# Single and paired edits to an antibody against an ArnR1-like winged helix protein

A glycine in a short loop between two strands was the most distinctive residue of the binding site, since it offered only backbone to a partner. The site also took in those strands and a helix face bearing both charged and hydrophobic side chains. The target was an ArnR1-like winged helix-turn-helix domain-containing protein from Archaeoglobus sp., and the binder was an antibody Fv.

Target sequence: MKAGSLASNPNKSRLMEVLLKGDMKEEELLRKIRLPQKTVESLLGELLSEGFVTLSGNVYRITEDGKKALKSLKEDAGGKRR

Starting design: VH: QVQLQESGPGLVKPSETLSLTCTVSGGSINLDDYSWGWIRQPPGKGLEWIGSIFDSGSTYYNPSLKSRVTISVDTSKNQFSLKMNSMTAADTAVYYCARGGGFLLLSSGFKLYFWFEYWGQGTLVTVSS VL: QSALTQPPSVSGAPGQRVAISCTGSSANIGKGNLVHWYQQLPRTAPKLLIYGNKVRPSGVPDRFSGSQSGTSASLVITGLQPEDEADYFCQSVDSNLKSAVFGTGTKVTVL

Every structure and every change in binding described here was computed by a structure prediction model, not measured. Binder residues carry the prefix H: (heavy chain) or L: (light chain), and target residues carry none. Numbering is sequential along each chain. Each round began from the template, meaning the best design up to that point.

In the starting design, CDR-H1 lay against the loop at G57 and N58, with H:D33 forming a salt bridge to K25. The CDR-H3 aromatics H:F103, H:Y113 and H:W115 covered G45, L48, L55 and Y60, while the light chain met the end of the helix and the strand after it.

Round 1. The paired edits H:W115L and L:K54Y made the design far less likely to bind, by the model. H:W115 had rested on the hydrophobic side chains of L48 and L55, and L:K54 in CDR-L2 had touched E50 and G51. The variant could not be placed reliably on the target. A leucine may have been too small to replace the indole ring, but the effects of the two edits were not separated.

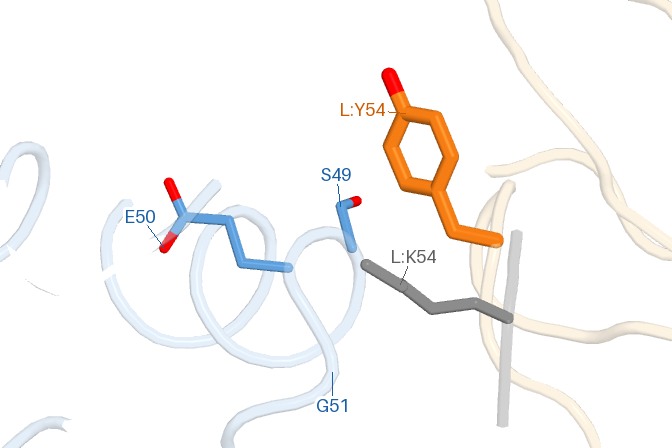
The L:K54Y edit near S49, E50 and G51, with the old side chain in gray, the new one in orange and target residues in blue. The close-ups each come from a single predicted structure, whose polar contacts are dashed; only those that persist from model to model count as bonds in the text.

Round 2. With L:V55P in CDR-L2, the model judged binding more likely, and the variant became the template. The valine had touched T54, whereas the proline lay against L48. Nearby, L:N53 gained a hydrogen bond to S49 and L:Y51 reached L55. Proline restricts the backbone, which may have settled this stretch against the end of the helix.

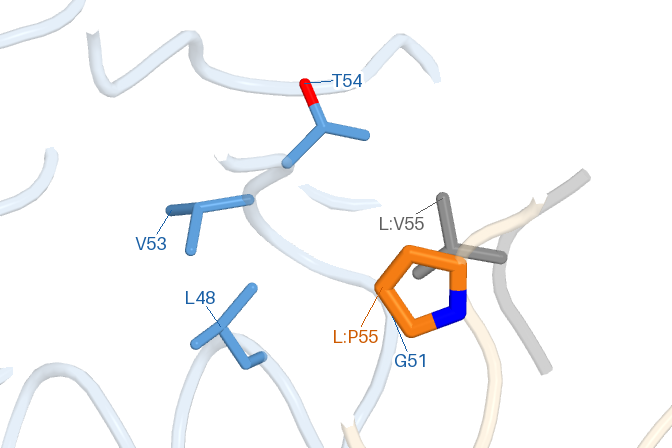
The L:V55P edit with L48, G51, V53 and T54.

Round 3. H:D33I in CDR-H1 sharply lowered the modelled likelihood of binding, so the template was unchanged. The aspartate had paired with K25 and touched N58, and with isoleucine the model found no dependable arrangement of the complex. In this template, losing the charged partner of K25 apparently went uncompensated.

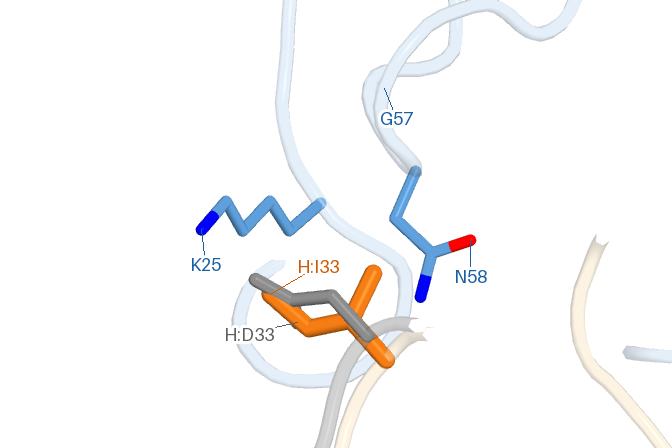
The H:D33I variant laid onto the template's pose, with K25, G57 and N58.

Round 4. H:G101T in CDR-H3 gave a design that was more likely to bind, by the model, and it was carried forward. The glycine had made no steady contact, but the threonine touched L55 and the binder shifted on the target. H:D32 gained a backbone hydrogen bond to N58, H:F103 reached the same residue, and H:D33 moved its packing from N58 to G57. L:Y51 lost its hold on L55. The benefit may have come as much from this repositioning as from the added side chain.

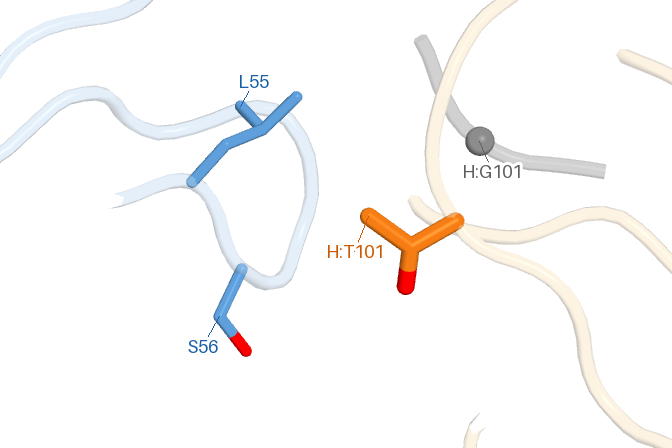
The H:G101T edit beside L55 and S56.

Round 5. After H:W115Y, predicted binding was far less likely, and the edit was dropped. The tryptophan had lain against L55, whereas the tyrosine hydrogen-bonded to that residue's backbone. Other contacts appeared, including H:Y113 with L48, but H:T101 left L55, H:F110 left K38 and H:K111 left E41. A polar bond seemed a poor substitute for the broad nonpolar surface of the indole, a reading consistent with round 1.

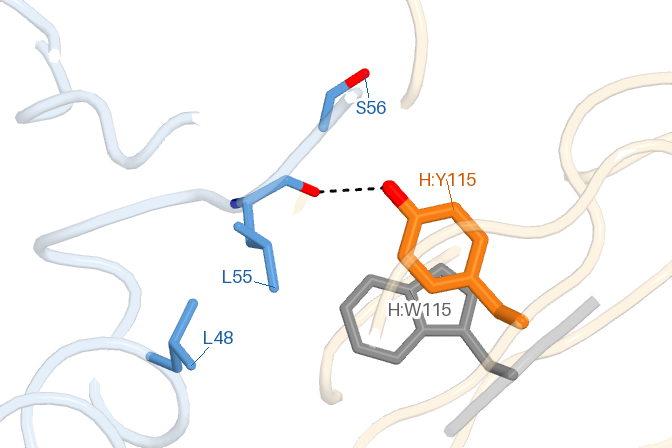
The H:W115Y edit with L48, L55 and S56.

Round 6. H:Y113F in CDR-H3 left the design less likely to bind in the model and was not kept. The tyrosine had touched L55 and hydrogen-bonded to Y60. Lacking the hydroxyl, the phenylalanine lay against G45 instead, and H:F103 and H:F110 lost contact with N58 and K38, respectively. The hydroxyl probably held the ring in position against the strands.

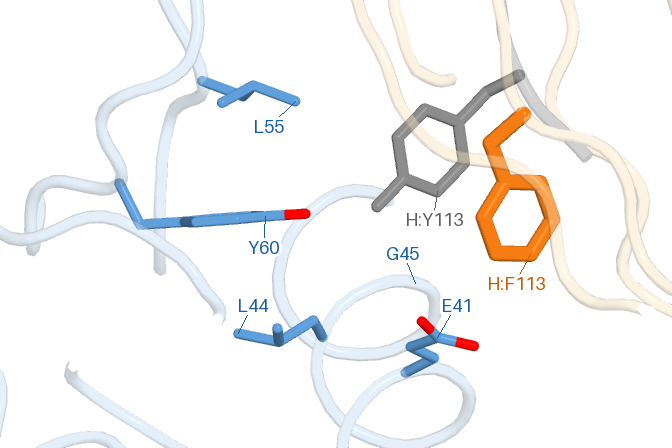
The H:Y113F edit among E41, L44, G45, L55 and Y60.

Round 7. Combining H:D33I with H:T101S made binding more likely, by the model, and both edits entered the template. H:I33 formed a backbone-to-backbone hydrogen bond with N58 and rested against V59. The salt bridge to K25 passed from position H:33 to the neighbouring H:D32, and H:Y34 gained contact with S56. Where the threonine had touched L55, H:S101 sat against G57 and hydrogen-bonded to its backbone. H:D33I alone had fared badly in round 3, when H:101 was glycine, so its effect depended on context. The serine may have allowed a fit in which H:D32 could take over K25, although H:T101S was never tested alone.

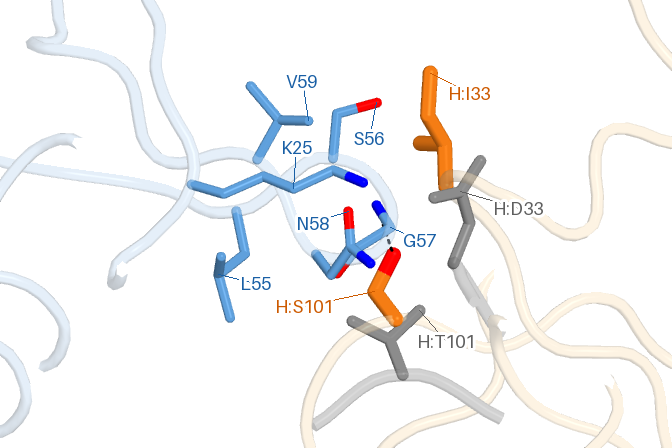
The H:D33I and H:T101S edits with K25 and the segment from L55 to V59.

Round 8. The model rated H:L105K in CDR-H3 less likely to bind than the template, and the leucine stayed. Neither side chain made steady contact with the target. Elsewhere, H:S108 gained contact with K38 and H:Y34 no longer packed against S56. These changes did not clearly explain the result.

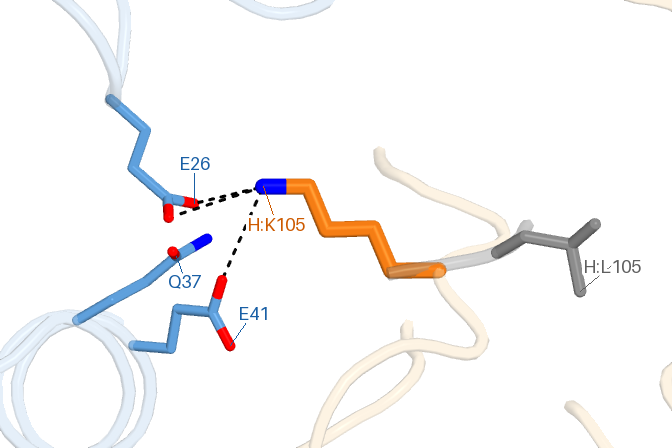
The H:L105K edit with E26, Q37 and E41.

Round 9. H:S108Y, also in CDR-H3, was computed to be far less likely to bind and was set aside. The serine had hydrogen-bonded to E41 on the helix, but the tyrosine found no lasting partner, and H:W115 lost contact with L48. The bulky ring probably could not put its hydroxyl where the serine's had been.

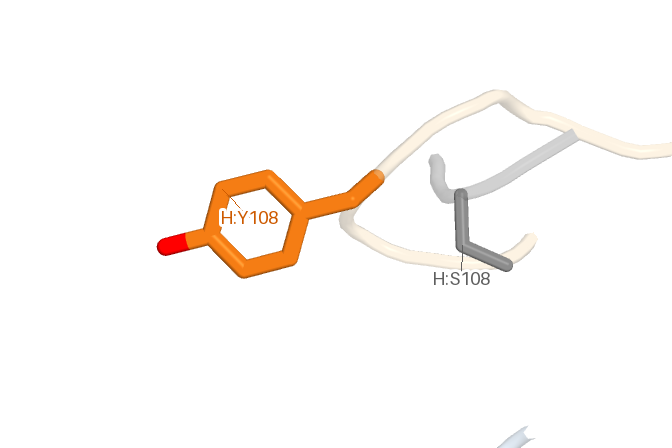
The H:S108Y edit, with the old binder laid onto the new pose and no target residue near enough to draw.

Round 10. L:L34I in CDR-L1 caused a large fall in the predicted likelihood of binding and was not retained. The leucine had only grazed G45 and L48, and the isoleucine had no steady contact. H:W115 left L48 and H:Y34 lost its hydrogen bond and packing with S56, which H:S101 now touched. So faint a direct contact hardly explained the size of the loss. Branching closer to the backbone may have disturbed the neighbouring heavy-chain loops.

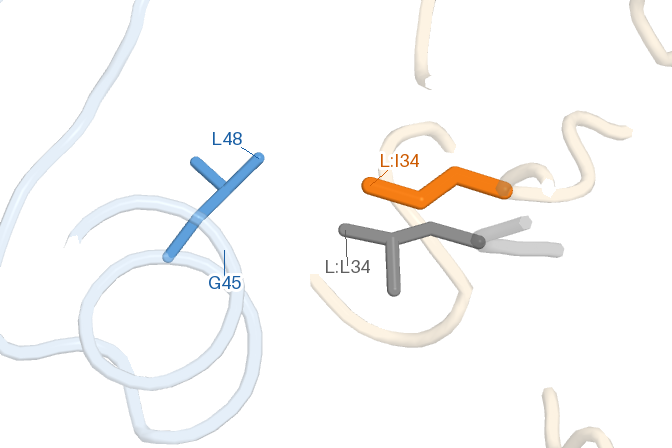
The L:L34I edit near G45 and L48.

Round 11. With H:F110W in CDR-H3, binding was less likely, by the model, and the template stood. The phenylalanine had lain across K38 and E41, whereas the tryptophan kept only K38. Packing was also lost between H:K111 and E41, H:W115 and L48, and H:Y34 and S56. The larger ring appeared to fit this part of the helix less well.

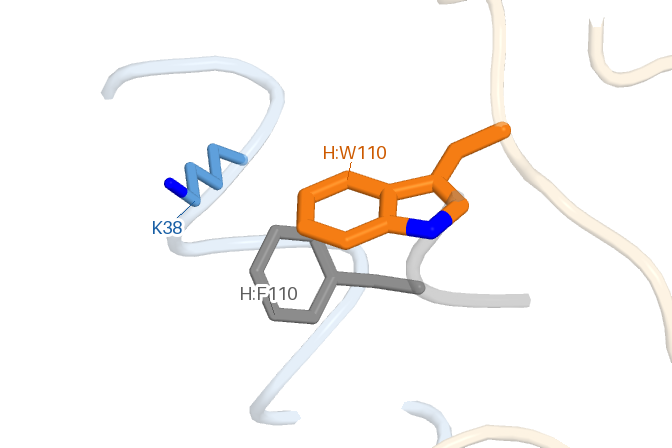
The H:F110W edit beside K38, with the old binder laid onto the new pose.

Round 12. H:F110I together with the framework edit L:Y51R left the modelled likelihood of binding about the same, and neither was adopted. The isoleucine preserved the contacts with K38 and E41, suggesting that an aromatic ring was not essential there. The arginine touched T54 but lacked the tyrosine's hydrogen bond to it and its contact with L48. L:L34 gained L48 as H:W115 lost it, and L:P55 reached G51. The edits may each have been neutral or may have offset one another.

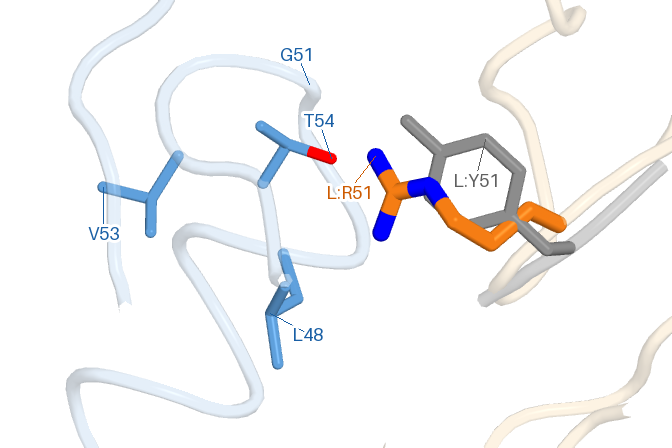
The L:Y51R edit with L48, G51, V53 and T54.

Round 13. L:Y51I made the design less likely to bind, according to the model, so the tyrosine remained. It had spanned the gap between L48 and T54, while the shorter isoleucine, whose side chain cannot hydrogen-bond, only brushed T54. L:P55 lost contact with S49, and L:K54 touched G51 but came near the like charge of K2. Reach and a polar tip, which tyrosine and arginine share, may have mattered here.

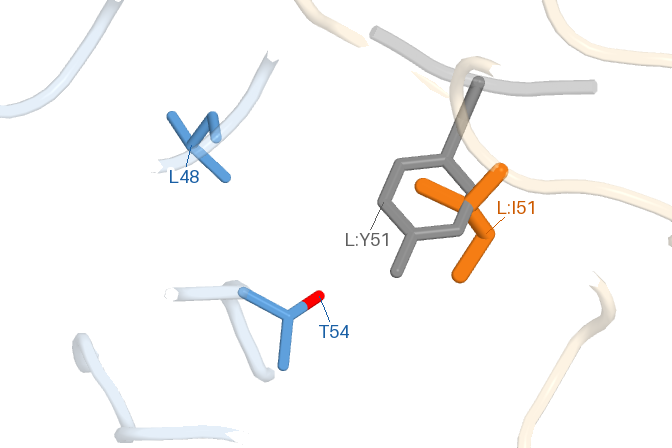
The L:Y51I edit with L48 and T54.

Round 14. A variant carrying H:S108Y and the CDR-L3 edit L:S99A was far less likely to bind, by the model, and was discarded. The tyrosine touched Q37 in place of the serine's hydrogen bond to E41, while H:Y34 left S56 and L:Y51 left L48. Position L:99 had no steady contact before or after. H:S108Y alone had produced a large loss in round 9, and L:S99A did not rescue it.

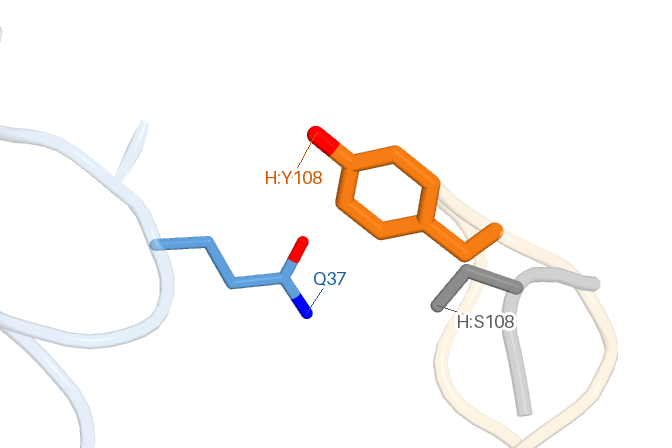
The H:S108Y edit near Q37, with the old binder laid onto the new pose.

Round 15. H:S101R made predicted binding much less likely and was not carried forward. The serine had fitted closely against G57 and bonded to its backbone, and with arginine the model could not settle on a placement for the binder. There was probably too little room for a long, charged side chain.

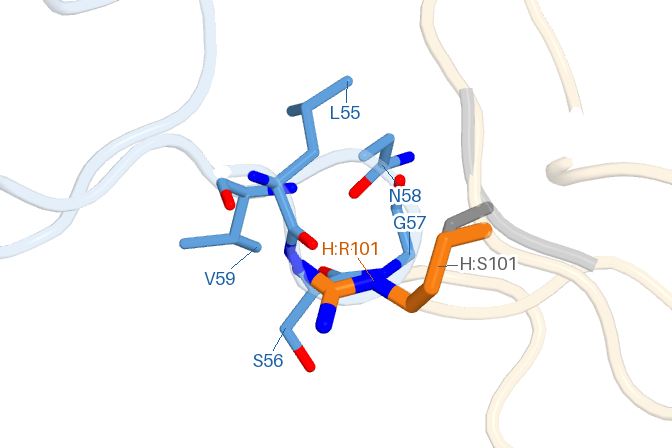
The H:S101R variant laid onto the template's pose, with target residues L55 to V59.

Round 16. H:S101D with H:G102A was far less likely to bind, by the model, leaving the template as it was. Both original residues had hydrogen-bonded to the G57 backbone, H:G102 through its own backbone, and the variant had no reliable modelled position. A buried carboxylate or an added methyl group could each have spoiled this close approach, and the round did not distinguish between them.

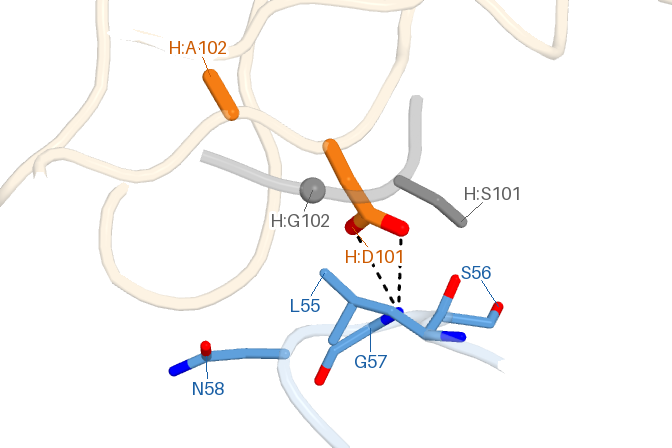
The H:S101D and H:G102A edits with L55, S56, G57 and N58.

The best design was the template from round 7, which differed from the start by H:D33I, H:G101S and L:V55P. By the model, it was far more likely to bind than the starting design, and its interface was predicted with confidence.

Final design: VH: QVQLQESGPGLVKPSETLSLTCTVSGGSINLDIYSWGWIRQPPGKGLEWIGSIFDSGSTYYNPSLKSRVTISVDTSKNQFSLKMNSMTAADTAVYYCARGSGFLLLSSGFKLYFWFEYWGQGTLVTVSS VL: QSALTQPPSVSGAPGQRVAISCTGSSANIGKGNLVHWYQQLPRTAPKLLIYGNKPRPSGVPDRFSGSQSGTSASLVITGLQPEDEADYFCQSVDSNLKSAVFGTGTKVTVL

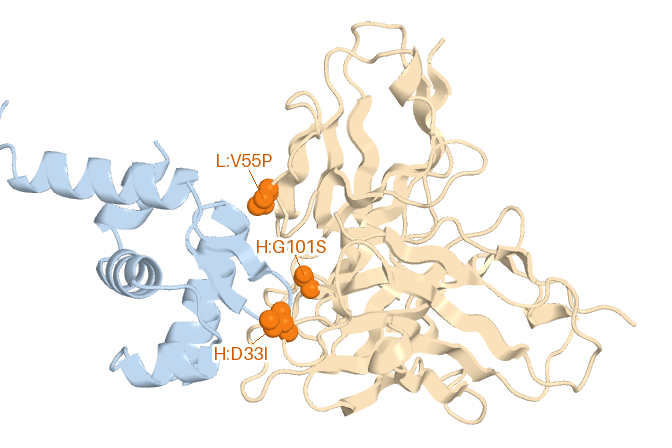
The whole final complex, with the target in pale blue, the binder in pale orange and side chains that differ from the start as orange spheres.

At the G57 loop, the predictions favored close backbone contact. This came from a small hydroxyl-bearing residue at H:101, glycine at H:102 and hydrogen bonds from CDR-H1 to S56 and N58. Every template kept an aspartate paired with K25, and isoleucine at H:33 was favored only alongside H:S101, when H:D32 filled that role. Around L48 and L55, the predictions favored large aromatics: tryptophan at H:115, and tyrosines at H:113 and L:51 that also bonded to Y60 and T54, respectively. Along the helix, they favored serine at H:108 for E41 and a medium-sized hydrophobic residue at H:110. H:F103 and the salt bridge from H:K111 to E26 also belonged to the interface, but neither position was edited.

The changes to avoid, on these predictions, were bulk or charge against G57, larger rings at H:108 or H:110, a smaller side chain at H:115, and loss of the polar tip at H:113 or L:51. The model also favored keeping the leucines at L:34 and H:105, even though they made little or no steady contact with the target.